# Editing a nanobody against a TIGR01244 family phosphatase

The target was a TIGR01244 family phosphatase from Oceanospirillales, and the sequence used may represent one domain of the protein.

Target sequence: MKYQALSPRYAVAPQIEPQDVTTIKSDGFSIVICNRPDGEVDGQPSADSIRAACEEAGLTFEFCPMTGPNADPADVARLRELLQGESKIFAYCRTGNRSSVFYQLAQE

The binder was a nanobody, a single antibody domain whose framework carries the loops CDR1, CDR2 and CDR3.

Starting nanobody sequence: QVQLQESGGGLVQAGGSLRLSCAASGSSISNHIAGWYRQAPGKQREFVAISYGSITVYAGSVKGRFTISRDNAKNTVYLQMNSLEPEDTAVYYCNVDKDTDDYWGQGTQVTVSA

Residues are numbered sequentially along each chain, without an antibody numbering scheme. The site centred on a helical stretch of the target bearing Asn97, Arg98, Ser100, Val101, Gln104 and Leu105. Around it lay the target's strand residues Gln4 and Leu6 and loop residues including Glu40, Pro69, Arg94 and Thr95.

All complexes were modelled, so both the structures and the binding outcomes were predictions rather than measurements. Each candidate was made from the running best, initially the starting nanobody, and compared with it.

## Candidate 1: Asp97→Leu

Asp97, in the binder's CDR3, packed against and hydrogen-bonded to target Thr95 and Asn97. With leucine in its place, predicted binding was far weaker, and the edit was dropped. The nanobody could no longer be placed reliably on the target. Leucine's side chain cannot form hydrogen bonds, so the edit probably removed a polar anchor.

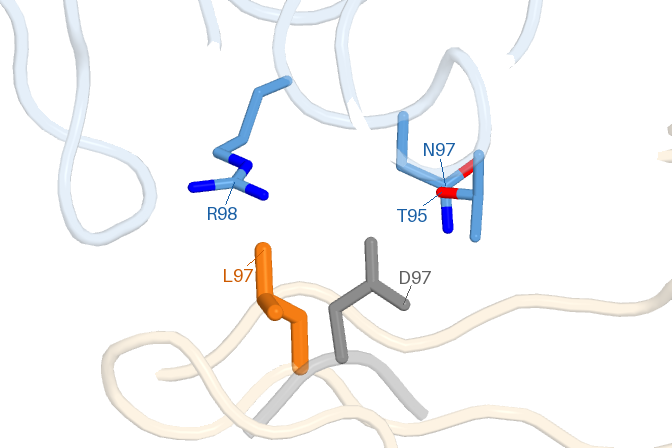
Binder Asp97→Leu beside target Thr95, Asn97 and Arg98, with the old side chain gray, the new one orange and target residues blue. In every panel, a dashed line is a polar contact in that particular model; the text counts only contacts that most of the models share.

## Candidate 2: Ile55→Val

In CDR2, binder Ile55 rested against Gln104 and Leu105 of the target helix. Shortening it to valine left the ranking about the same, and isoleucine stayed.

Valine kept both partners and added target Val101. Elsewhere, binder Tyr52 reached target Gly68 and Val101, and binder Asp97 gained a salt bridge to target Arg94, while binder Ile33 and Ile50 lost some packing. A smaller hydrophobic side chain apparently sufficed, with the other shifts perhaps cancelling out.

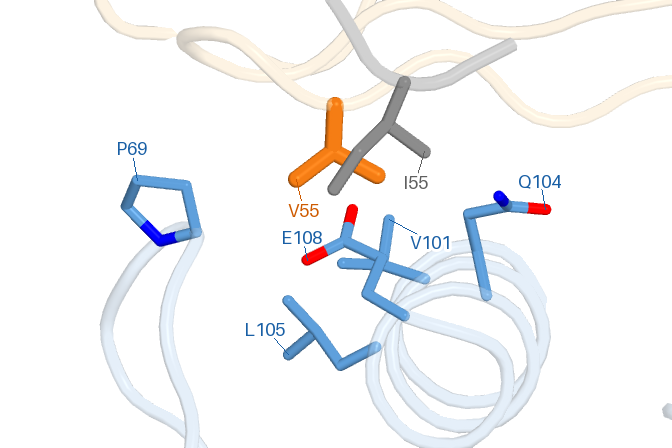
Binder Ile55→Val with target Pro69, Val101, Gln104, Leu105 and Glu108.

## Candidate 3: Thr100→Ser

The binder's CDR3 residue Thr100 lay against target Glu40 and made a backbone hydrogen bond to target Arg94. Serine made little difference to predicted binding and was not adopted. Both interactions survived, suggesting that threonine's methyl group contributed little.

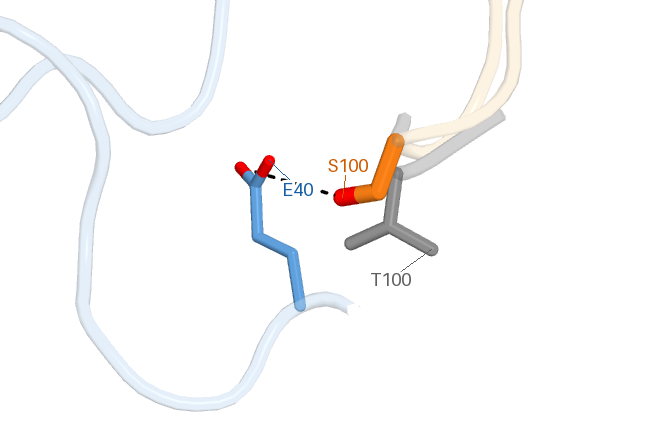
Binder Thr100→Ser next to target Glu40.

## Candidate 4: Val57→Leu

Binder Val57, in CDR2, sat between the target's strand and helix, touching Leu6, Ser100 and Gln104. The leucine candidate ranked far worse, so valine remained. Leucine still met target Leu6 and Ser100 but lost Gln104. Since both side chains are hydrophobic, the likely problem was shape: leucine is longer and branches farther from the backbone.

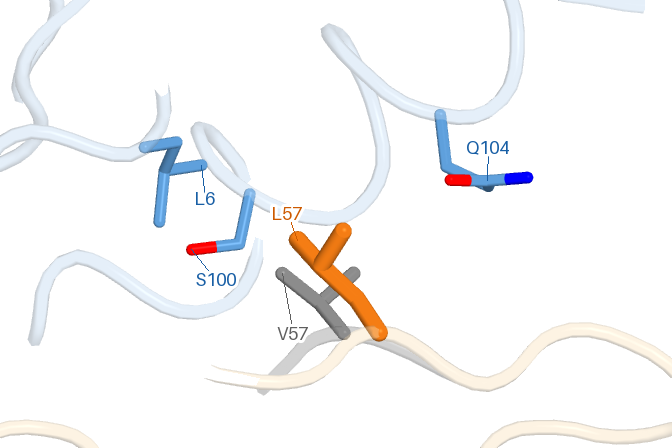
Binder Val57→Leu among target Leu6, Ser100 and Gln104.

## Candidate 5: Asp102→Gly

Asp102 of the binder's CDR3 formed a salt bridge with target Arg94 and packed against target Thr95. Replacing it with glycine weakened predicted binding, and the running best stood. Glycine only grazed the arginine. Loss of the charge pair was the simplest explanation, although a more flexible backbone may also have contributed.

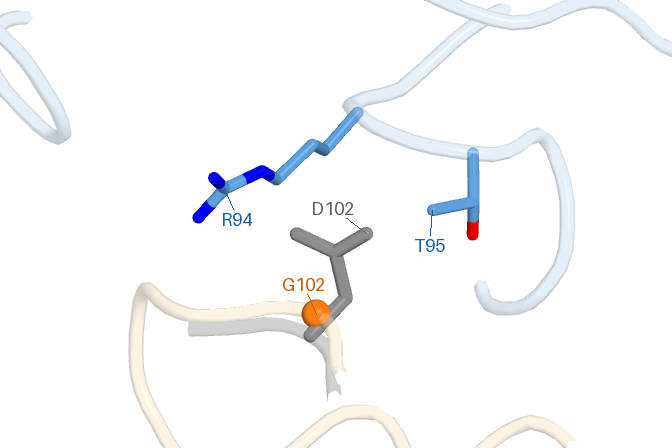
Binder Asp102→Gly with target Arg94 and Thr95.

## Candidate 6: Tyr58→Lys and Asp102→Tyr

Binder Tyr58, a CDR2 residue with no persistent target contact, became lysine, while binder Asp102, the partner of target Arg94 and Thr95, became tyrosine. The pair ranked worse and was discarded.

Lys58 also stayed out of steady contact, and Tyr102 touched target Thr95 without a salt bridge. Binder Ile55 gained packing with target Val101, but binder Ile50, Val57 and Asp97 each lost some. The missing carboxylate was again a plausible cause, though the edits' effects could not be separated.

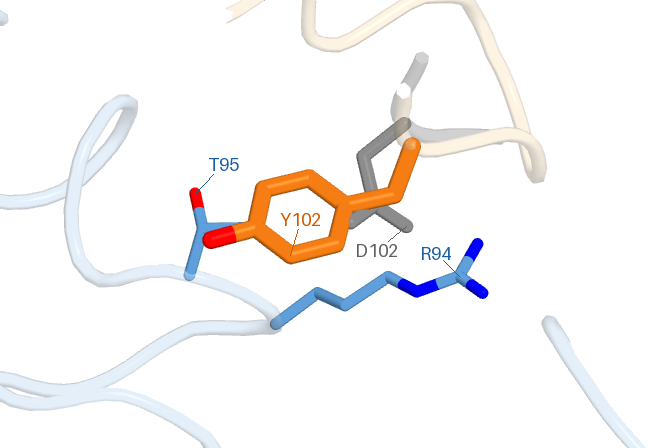
Binder Asp102→Tyr with target Arg94 and Thr95.

## Candidate 7: Ile50→Val

Binder Ile50, in CDR2, contacted target Asn97 and Ser100. When it was trimmed to valine, predicted binding was essentially unchanged, and the edit was not carried forward. Valine retained only the contact with target Asn97, which suggested that reaching Ser100 from here was dispensable.

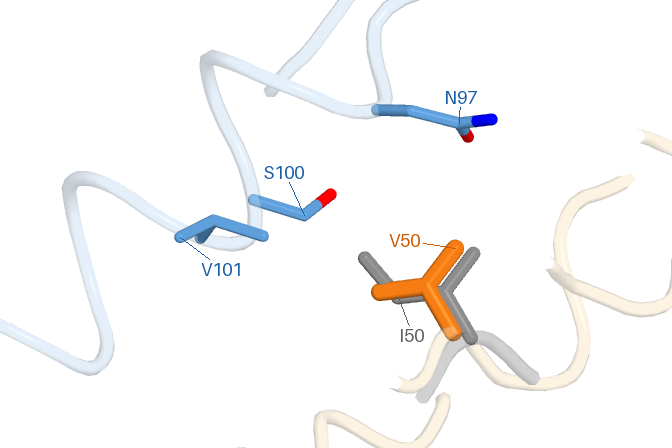
Binder Ile50→Val near target Asn97, Ser100 and Val101.

## Candidate 8: Tyr52→Phe and Val57→Ile

Both edits lay in the binder's CDR2. Phenylalanine replaced Tyr52, which leaned on target Pro69, and isoleucine replaced Val57, which touched target Leu6, Ser100 and Gln104. Predicted binding was weaker, and neither edit was kept. The new residues had the same partners as the old, so the contacts did not explain the decline. Either the lost hydroxyl or the added bulk could have mattered.

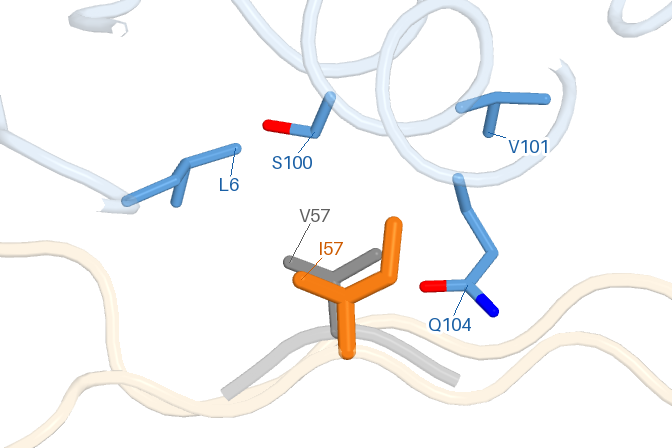
Binder Val57→Ile among target Leu6, Ser100, Val101 and Gln104.

## Candidate 9: Ile55→Thr

Threonine replaced binder Ile55, the CDR2 residue lying against target Gln104 and Leu105. This candidate ranked worse and was set aside. Threonine held on to target Gln104 but lost Leu105. Because the similarly sized valine had been tolerated, the likely cause was polarity: a hydroxyl is a poor partner for a leucine side chain.

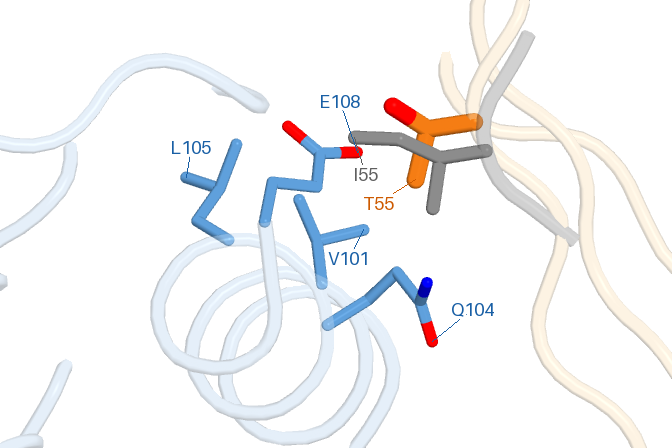
Binder Ile55→Thr with target Val101, Gln104, Leu105 and Glu108.

## Candidate 10: Gly53→Lys and Asp99→Gly

Neither Gly53 in the binder's CDR2 nor Asp99 in its CDR3 touched the target consistently. Changing them to lysine and glycine, respectively, strengthened predicted binding, and this candidate became the running best.

Lys53 found no lasting partner, but Gly99 made backbone hydrogen bonds to target Arg94 and Arg98. Binder Tyr52 gained a hydrogen bond to target Asn70 and packing with Val101, and binder Asp97 formed a salt bridge with target Arg94. In exchange, binder Ile50 left target Ser100, binder Asn95 lost its hydrogen bond to target Asn97, and binder Thr100 lost its backbone bond to target Arg94. Glycine may have let CDR3 settle against the arginines, but neither edit was tested alone, so the credit belonged to the pair.

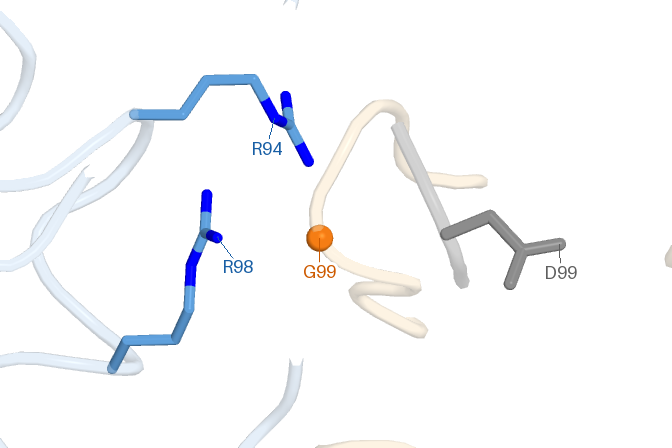
Binder Asp99→Gly with target Arg94 and Arg98, the previous binder superimposed on the new pose.

## Candidate 11: Asp101→Gln

In the new running best, the binder's CDR3 residue Asp101 made a backbone hydrogen bond to target Arg94. Glutamine at this position ranked worse and was not retained. The bond persisted, leaving no lost contact to blame. Aspartate's negative charge may have helped near the arginine even without a direct salt bridge.

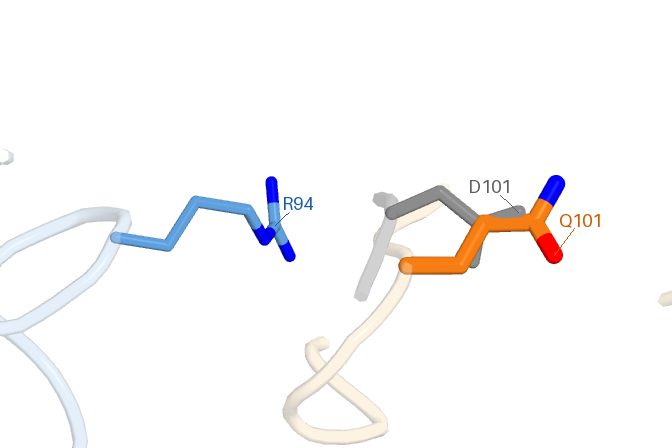
Binder Asp101→Gln beside target Arg94.

## Candidate 12: Ile55→Thr

Binder Ile55 still packed against target Gln104 and Leu105 when threonine was tried in the updated background. Predicted binding again came out weaker, and isoleucine stayed. The contact with target Leu105 disappeared as before, reinforcing the inference that this position needed a hydrophobic side chain.

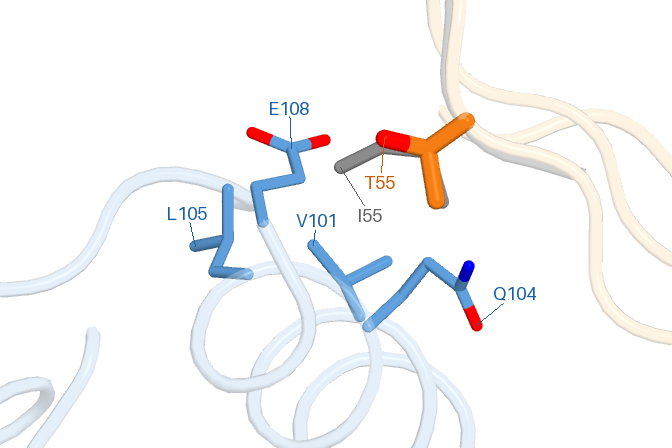
Binder Ile55→Thr alongside target Val101, Gln104, Leu105 and Glu108.

## Candidate 13: Asp102→Glu

Binder Asp102 now packed against target Arg94 as well as forming a salt bridge with it. Lengthening it to glutamate gave a candidate that ranked worse, so aspartate remained. Glutamate preserved both interactions, and binder Asn95 even regained its hydrogen bond to target Asn97. The contacts therefore did not account for the result, though a longer, more flexible side chain may have been costlier to hold in place.

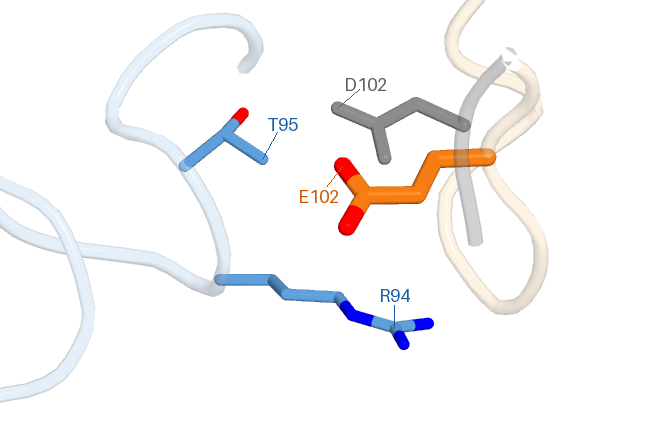
Binder Asp102→Glu with target Arg94 and Thr95.

## Candidate 14: Lys98→Arg

Lys98, in the binder's CDR3, had no steady partner on the target. With arginine there, predicted binding was stronger, and the edit joined the running best. Arginine made no persistent contact either, so the interface offered no direct explanation. An indirect effect on the loop's conformation was possible.

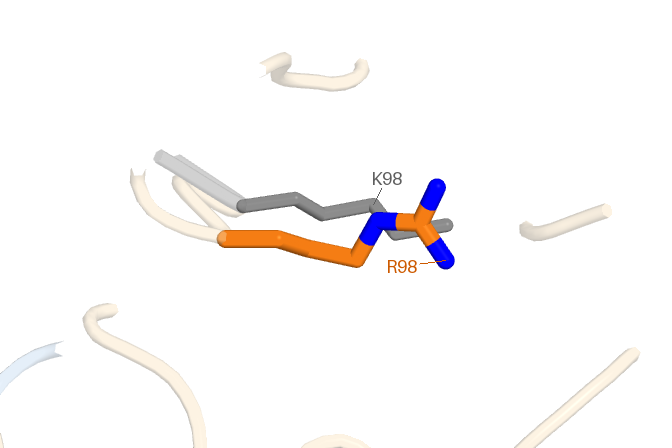
Binder Lys98→Arg, with no target residue near enough to be drawn.

## Candidate 15: Ile55→Asp and Val57→Ile

In the binder's CDR2, aspartate replaced Ile55, which touched target Gln104 and Leu105, and isoleucine replaced Val57, which touched target Leu6, Ser100 and Gln104. The candidate ranked far worse, and both edits were dropped.

Asp55 kept target Gln104, lost Leu105 and brought a negative charge close to target Glu108. Ile57 retained valine's partners, while binder Asp97 gained packing with target Asn97. Charge repulsion and lost hydrophobic contact probably hurt, although the extra bulk at binder position 57 may have shared the blame.

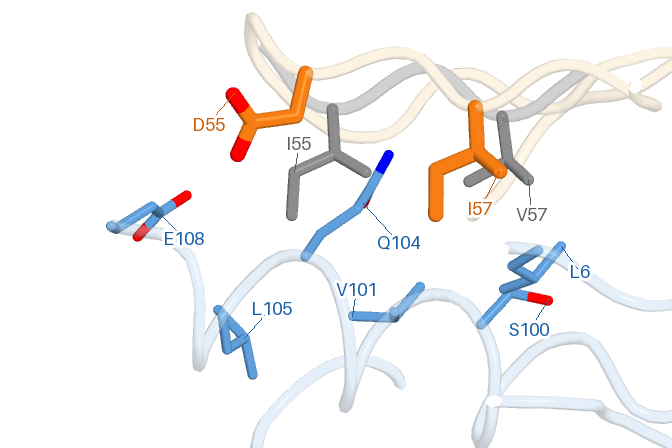
Binder Ile55→Asp and Val57→Ile with target Leu6, Ser100, Val101, Gln104, Leu105 and Glu108.

## Candidate 16: Val57→Met and Thr100→Tyr

Methionine replaced binder Val57 amid target Leu6, Ser100 and Gln104. Tyrosine replaced binder Thr100, which touched target Glu40 and, in this running best, again made its backbone hydrogen bond to target Arg94. Together the edits weakened predicted binding, and neither was carried forward. Met57 kept the same neighbours, whereas Tyr100 stayed against the glutamate but lost the backbone bond. Either larger side chain could have disturbed the fit.

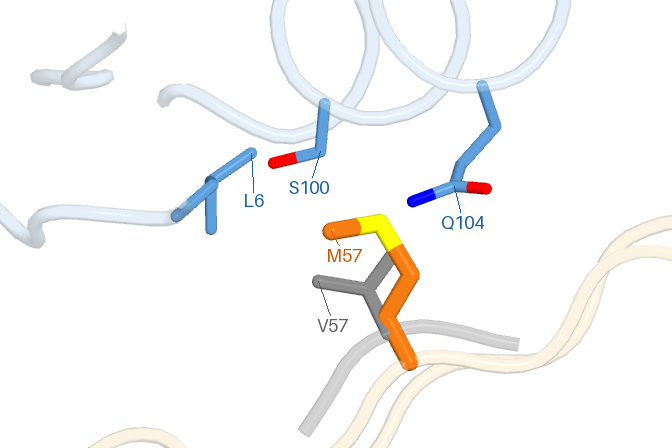
Binder Val57→Met among target Leu6, Ser100 and Gln104.

## Candidate 17: Asp101→Tyr

Binder Asp101, linked to target Arg94 by a backbone hydrogen bond, was changed to tyrosine. The result ranked worse, leaving the running best in place. As with glutamine, the bond survived and the contacts gave no explanation. That such different neutral residues both fell short hinted at a role for aspartate's charge or its influence on loop shape.

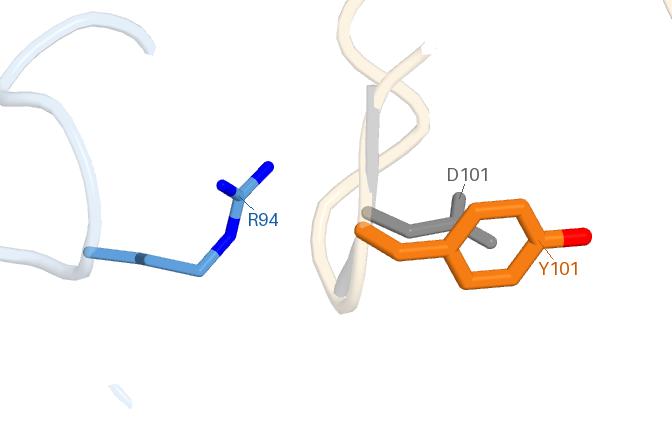
Binder Asp101→Tyr beside target Arg94.

## Candidate 18: Thr100→Arg

Arginine replaced binder Thr100, which lay against target Glu40 and made a backbone hydrogen bond to target Arg94. This candidate ranked better and became the running best. Arginine kept both interactions and added a hydrogen bond to the backbone of target Glu40. Its reach and hydrogen-bond donors probably accounted for the gain, and its positive charge may have suited the acidic neighbour.

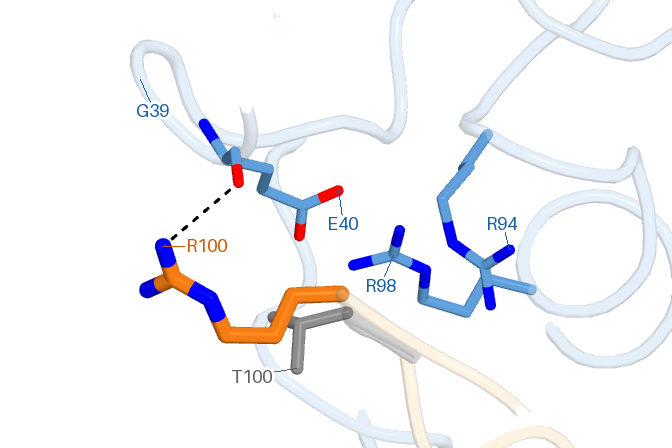
Binder Thr100→Arg with target Gly39, Glu40, Arg94 and Arg98.

## Candidate 19: Arg98→Leu

The binder's Arg98, in CDR3, only brushed target Thr67. Exchanging it for leucine left predicted binding about the same, so arginine was retained. Leucine made just glancing contact with target Thr67 and Gly68. Positive charge thus appeared unnecessary here, and arginine's earlier advantage over lysine remained unexplained.

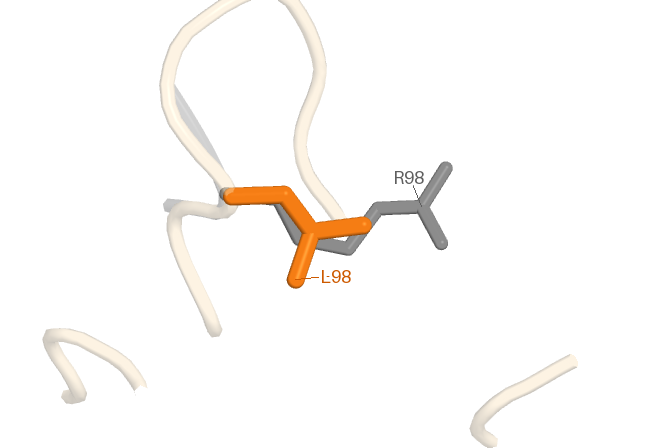
Binder Arg98→Leu, with no target residue close enough to be shown.

## The final design

The best design overall was candidate 18, which carried Gly53→Lys, Lys98→Arg, Asp99→Gly and Thr100→Arg. It ranked far better than the starting nanobody, and its interface was predicted with confidence.

Final nanobody sequence: QVQLQESGGGLVQAGGSLRLSCAASGSSISNHIAGWYRQAPGKQREFVAISYKSITVYAGSVKGRFTISRDNAKNTVYLQMNSLEPEDTAVYYCNVDRGRDDYWGQGTQVTVSA

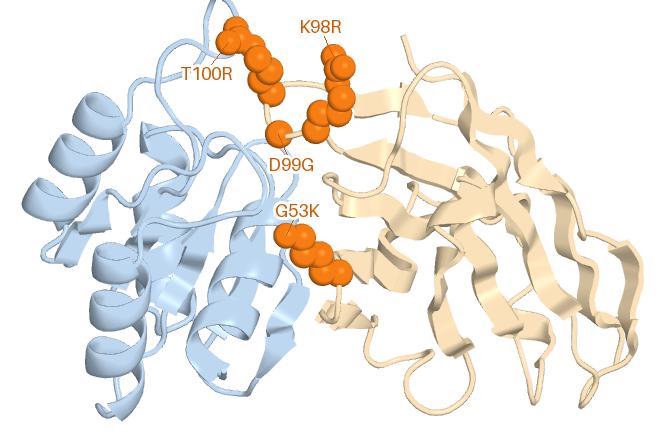
The whole final complex, with the target pale blue, the binder pale orange and the side chains that differ from the start as orange spheres.

## What this target wanted from a binder

Around target Arg94, Thr95 and Asn97, the predictions favored a polar CDR3 with short acidic side chains. Binder Asp97 and Asp102 formed salt bridges with the arginine, and Asp97 also hydrogen-bonded to the threonine and asparagine. Aspartate was preferred at binder position 101 too, although its contact was a backbone bond. Arginine suited binder position 100, within reach of target Glu40. Binder Gly99 added backbone bonds to target Arg94 and Arg98, but its benefit was seen only together with Lys53. At binder position 98, arginine ranked above lysine and about level with leucine.

Along the target helix, the predictions favored closely fitting hydrophobic residues in CDR2: isoleucine or valine at positions 50 and 55, and valine at 57. Binder Tyr52 engaged target Pro69, Asn70 and Val101. Binder Ile33, Tyr37 and Phe47 completed the interface, but no alternatives to them were tried.

The predictions argued against replacing the binder's aspartates at 97, 101 or 102, even with glutamate at 102. They also disfavored a polar residue at binder position 55, an acidic one there facing target Glu108, and a side chain larger than valine at binder position 57.